The target is an HNH endonuclease from Pseudomonadota, possibly a single domain of it: MLRASHAKPWAECANDAERLDAFNGFLLVANLDALFDRFLISFDDTGHLMTSPRLSAGDLQGLGIQPGMRLRWLAREHLHYLQWHRERFLLAS

The starting nanobody, numbered sequentially along its chain: QVQLQESGGGLVQAGGSLRLTCALSERSDSIRYLGWFRQPPGKEREFVASLRVSDGITHYTDSVKGRFTISRDNAENTLYLQMNSLKTEDTAVYYCAALDFNRDTGYAYWKYWGQGTQVTVSS

Backbone model:
Amino acid sequence: MLRASHAKPWAECANDAERLDAFNGFLLVANLDALFDRFLISFDDTGHLMTSPRLSAGDLQGLGIQPGMRLRWLAREHLHYLQWHRERFLLAS
Amino acid sequence: QVQLQESGGGLVQAGGSLRLTCALSERSDSIRYLGWFRQPPGKEREFVASLRVSDGITHYTDSVKGRFTISRDNAENTLYLQMNSLKTEDTAVYYCAALDFNRDTGYAYWKYWGQGTQVTVSS
């Protein structure tokens, strides 16, 4: 099941155009979406999965998450919204 | 093994300035961010500023914006924190840190830390 996640919450978007921007959301599988929304995972500028040490190796294995996983598709327009998310992830790491 | 060593702390009057220096013992391709944190007396360690290694983009906590500047000298492998207009609330042990992201392990976190340097701002 594919599920879109907002990299920037709707309440924090500057205007309606940003809220409707398709690149504010990423297509994530349902199990990754929940982790992304809680800032337990994020992605670098090339789409590589970044994982918080708050997730144990057993947690990752149980969720089917492996090092080297990448976003299937990452357009240049995503980089702005992904940077906002990544900054929050890094502060919590 | 990356080792970090802070220097430049001390006692300064409110309104004054200090520059903190952090020497990194070596470079590592997996270090993606450099940063400064601080621990005020009786409080948890808190974020101050970060610098992204790839392009130098900086981020600051709100309470220091406009007063503190993070920078680096890539040739000397040294990170700086210029602290201006210091306030008594800035009194803390200041730590430099380096964020590691190794794609082989997948983990990204502030892995390397200095020992800390005391900054005391008197009124």

All structures and binding effects here are computed, not measured.

Q: Suppose someone swaps L99I, Y107E and A108G into the nanobody's CDR3 loop. Is that an upgrade for binding?

A: No, a large predicted downgrade. In the incumbent, the best design so far, L99 rests on target L90, A108 on target M50 and F89, and Y107 on target T51, S52, P53 and L60. The variant cannot be placed reliably, perhaps because it loses nonpolar surface.

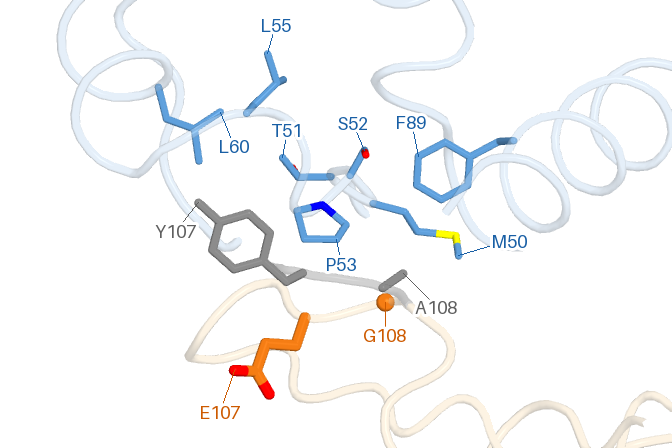
Y107E and A108G overlaid near target M50, P53 and F89, with old side chains gray, new ones orange and target residues blue. Each close-up shows one of several predicted models, with close polar atoms joined by dashes; the discussion ignores those that don't recur across predictions.

Q: Is the H59Q, T105A, Y107T variant going to bind worse?

A: Yes, far worse by prediction, with no dependable pose. H59 in CDR2 and T105 in CDR3 only graze the target. Suspicion falls on losing Y107, which also hydrogen-bonds to the target backbone at L55 and A57, probably beyond threonine's reach.

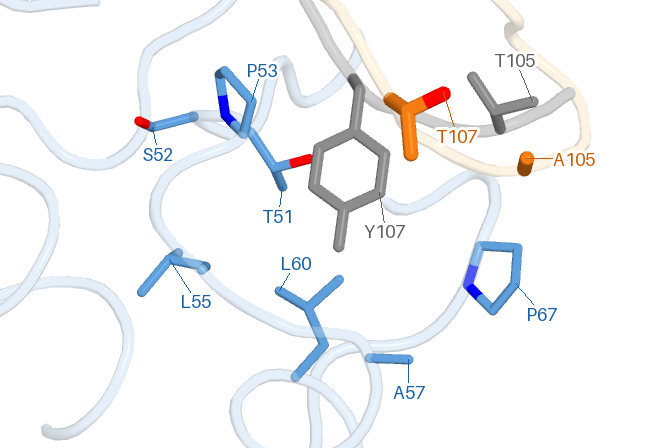
Y107T and T105A with target P53, L60 and P67.

Q: Is L99I with T105S positive, negative or null for affinity?

A: Negative, the prediction says, and the pose becomes uncertain. Isoleucine branches nearer the backbone than leucine and may meet target L90 less well, though T105S could contribute.

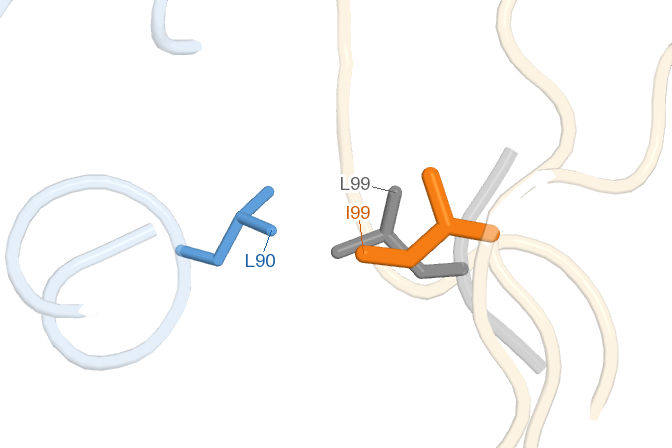
L99I beside target L90.

Q: Suppose L99K, F101H and Y107E go in. Is that an upgrade?

A: No, a steep computed downgrade, with no settled pose. F101 in CDR3 lies against target D44, L49 and M50. All three edits make packing residues more polar, which probably suits this largely nonpolar surface poorly.

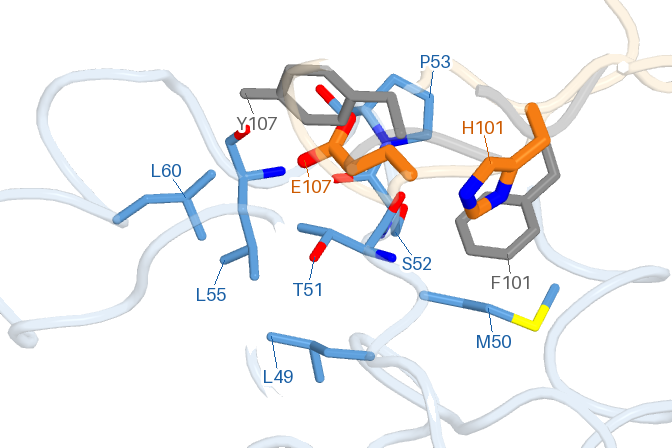
Y107E and F101H overlaid near target L49, M50 and L60.

Q: Will the R32Y, F101W variant bind worse?

A: No, it is predicted to bind far better and becomes the incumbent. In CDR1, R32 only brushes target D44, whereas Y32 sits against target M50. W101 keeps target D44 and M50 and trades target L49 for H48. The added aromatic surface plausibly outweighs the loss of binder R103's salt bridge to target D44 and its packing against target H48, though neither edit is isolated.

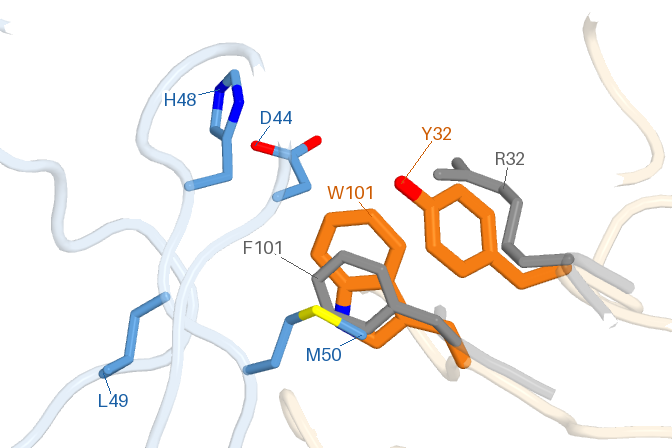
F101W and R32Y with target D44, H48, L49 and M50.

Q: How do Y33R, R52L and R103I rate for affinity: positive, negative or null?

A: Strongly negative as modelled, with no reliable placement. The edits remove CDR1's Y33 ring from target L90 and CDR2's R52 salt bridge to target D45. Either may matter more than R103's now faint contacts.

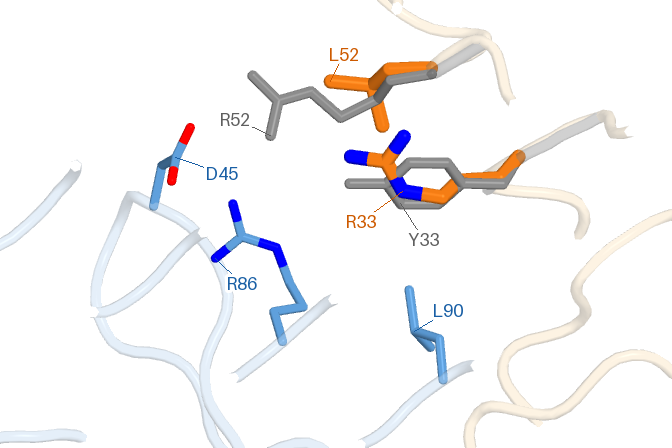
Y33R and R52L overlaid near target D45, R86 and L90.

Q: Suppose someone introduces H59R, T105V and A108V. Is binding upgraded?

A: No, predicted binding falls sharply and the pose is unresolved. The incumbent's H59 now hydrogen-bonds to target Q83 and E87, while A108 pairs backbones with target T51. Long arginine or branched valine could upset these arrangements.

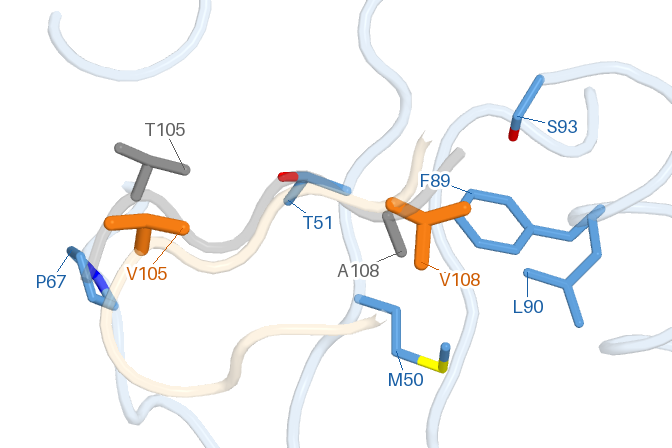
A108V and T105V with target M50, T51, P67 and F89.

Q: Is the H59T, R103Q, Y107F variant going to bind worse?

A: Yes, much worse in the prediction, with no trustworthy pose. Phenylalanine keeps Y107's ring but lacks the hydroxyl for bonding to the target backbone. Losing H59's hydrogen bonds may add to the cost.

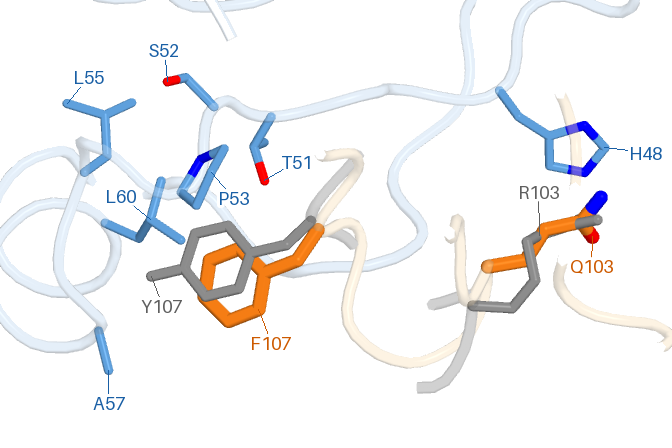
Y107F and R103Q with target H48, L55 and A57.

Q: Is R103G with Y107F positive, negative or null?

A: Strongly negative for computed affinity, again without a clear pose. H59 is intact this round, which points toward Y107's hydroxyl, although both rounds also replace R103.

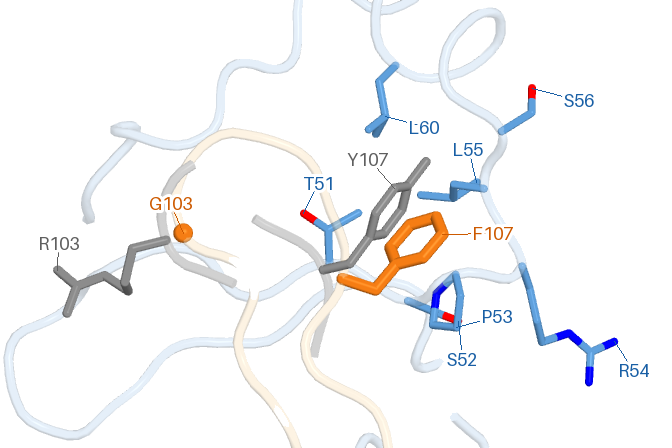
Y107F and R103G overlaid near target P53, L55 and L60.

Q: Suppose L99F goes in alone. Is that an upgrade?

A: Yes, a predicted upgrade, and it is carried forward. L99 reaches only target L90, while F99 meets both F89 and L90 on the target helix. The broader ring apparently covers this hydrophobic patch more fully.

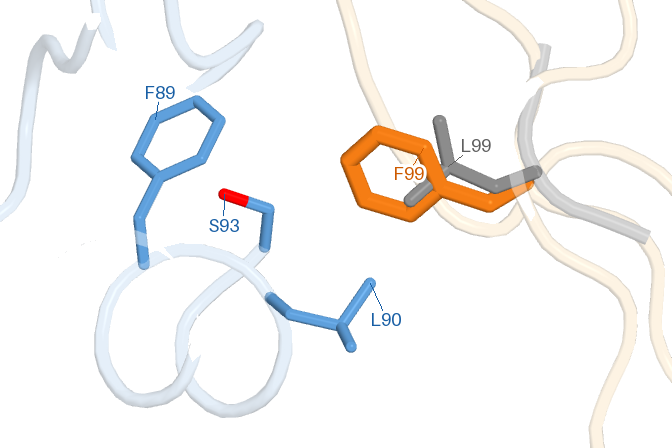
L99F with target F89, L90 and S93.

Q: Will the D104E, A108Y variant bind worse?

A: Yes, far worse as computed, with no secure placement. D104 in CDR3 merely skims target P67. Tyrosine may not fit where A108 meets target M50 and F89 in this loop arrangement, but the two edits cannot be separated.

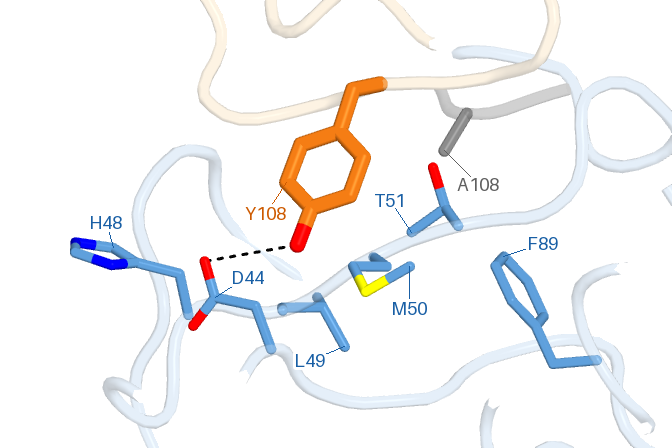
A108Y with target D44, M50, T51 and F89.

Q: How do Y33N, Y107S and Y109P rate for affinity?

A: Heavily negative by prediction, leaving the pose undefined. Three packing rings disappear, including Y109's against target P53 and S93, and Y33's hydrogen bond to target R86 is at risk. Proline may also distort CDR3.

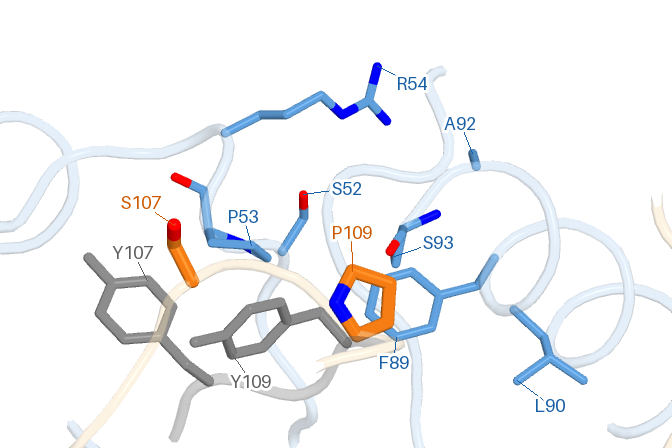
Y107S and Y109P overlaid near target P53, F89 and S93.

Q: Suppose someone swaps in F99W and G106R. Is that an upgrade?

A: No, a large modelled downgrade, with no convincing pose. Tryptophan may be too big beside target F89 and L90, or arginine may disturb CDR3's backbone hydrogen bond from G106 to target T51.

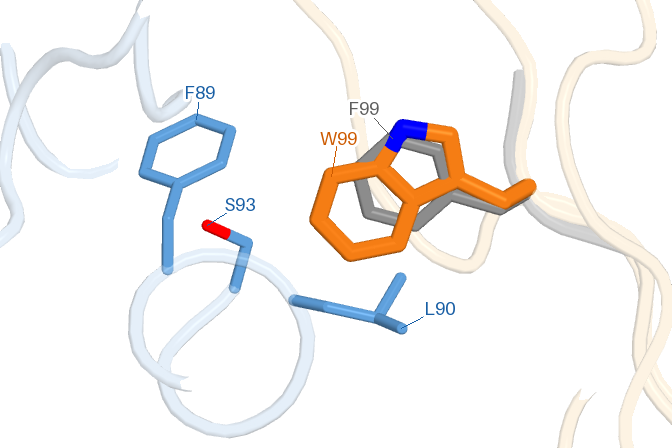
F99W overlaid near target F89, L90 and S93.

Q: Is the D100V, T105L, A108Y variant going to bind worse?

A: No, it is predicted to bind better and takes over as incumbent. The pose shifts. Y108 lies against target D44, H48 and M50, hydrogen-bonds to that aspartate, and pairs backbones with target L49 and T51. In the framework, F37 gains target P53 and S93, and binder E44 forms a salt bridge with target R54. In exchange, R52 loses target D45, F99 loses target L90, and W101 loses target D44.

Position 100 has no steady contact before or after, and L105 only grazes the target. Since A108Y fares badly alongside D104E, its value seems to depend on its loop neighbours.

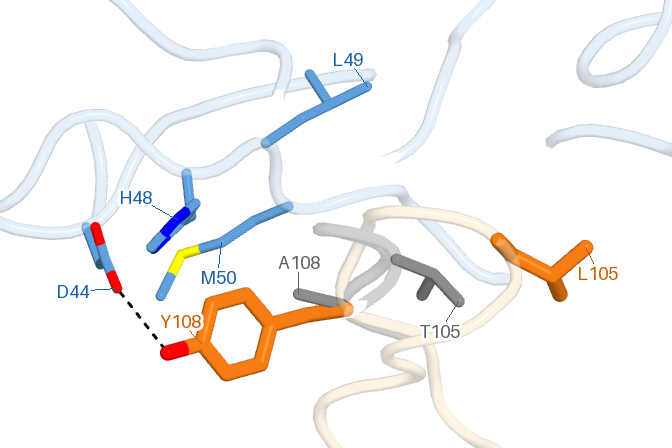
A108Y and T105L near target D44, H48, L49 and M50, with the old binder laid onto the new pose.

Q: Are R103Q, L105T and Y108V positive, negative or null together?

A: Very negative for expected affinity, with no firm pose. R103 and L105 touch the target only lightly, so the likeliest cause is that valine cannot replace Y108's ring or its hydrogen bond to target D44.

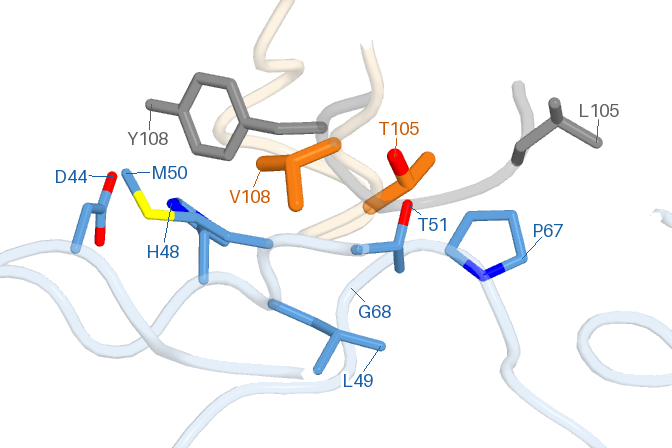
Y108V and L105T overlaid near target D44, H48, M50 and P67.

Q: Suppose S30N, I57T and R103E go in. Is that an upgrade?

A: No, more of a wash in the prediction, so the incumbent stays. Positions 30 in CDR1 and 57 in CDR2 make no lasting contact, and 103 just brushes target P67 with either charge.

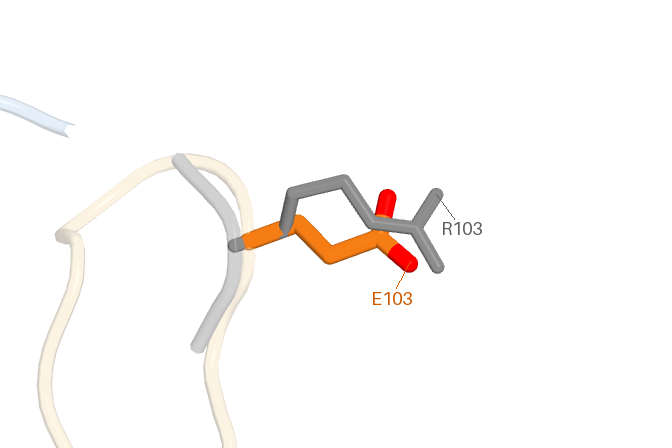
R103E, with no target residue close enough to draw.

Q: Will the Y32F, Y33S, G106W variant bind worse?

A: Yes, far worse as modelled, and its placement is uncertain. Y32, against target D44 and M50, loses its hydroxyl, and Y33 loses the ring that meets target L90. Tryptophan adds bulk where G106 skims target L49, I65 and P67. Any of these could contribute.

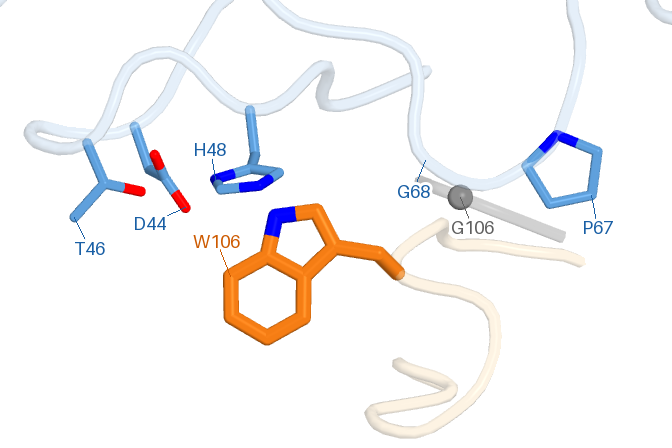
G106W with target D44, H48 and P67.

Q: How do W101Q, G106W and Y107V rate for affinity?

A: Negative, by prediction. Q101 scarcely reaches target H48, where W101 rests. In the shifted pose Y107 covers target L49, T51, L60 and I65, and V107 keeps only the first and last. W106 gains target H48 and L105 settles against target I65 and P67, apparently too little to compensate.

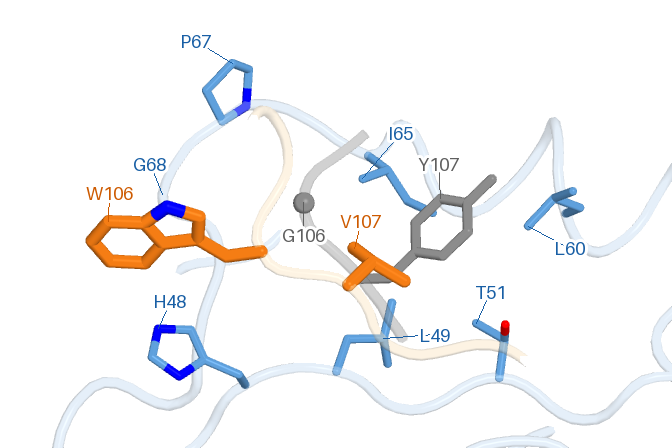
Y107V and G106W with target H48, L49, L60 and I65.

The best design carries R32Y, L99F, D100V, F101W, T105L and A108Y, and is predicted to bind far better than the start, with a confidently modelled interface: QVQLQESGGGLVQAGGSLRLTCALSERSDSIYYLGWFRQPPGKEREFVASLRVSDGITHYTDSVKGRFTISRDNAENTLYLQMNSLKTEDTAVYYCAAFVWNRDLGYYYWKYWGQGTQVTVSS

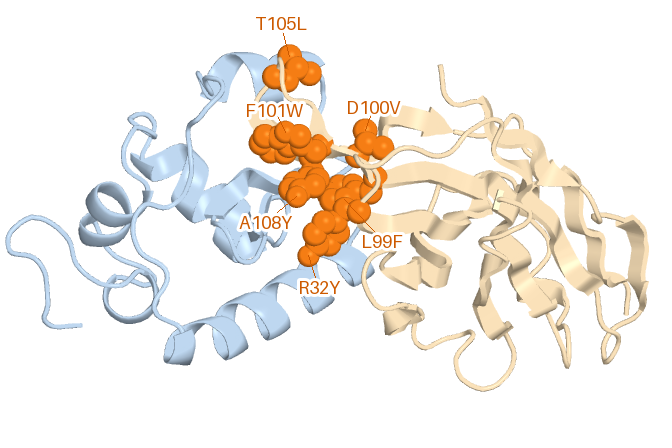
The final complex, with the target pale blue, the binder pale orange and changed side chains as orange spheres.

The predictions favor aromatic side chains over the target's strands: Y32, W101 and Y108 around target D44, H48 and M50, with backbone pairing from 108 to target L49 and T51. Tyrosine at 108 succeeds only in the company of V100 and L105. They also favor tyrosine at 107, reaching target L60, as every variant replacing it does worse, though always with other edits present.

On the target helix, they favor phenylalanine at 99 against target F89, with Y33, H59 and framework F47 around target L90. F37 and W110 cover target P53, and the acidic binder E44 pairs with target R54.

They argue against small or charged replacements for the rings at 33, 99, 101 and 107, and, with the same caution about combined edits, against valine at 108 and bulk at 106. Positions 30, 57 and 103 appear to matter little in the final pose.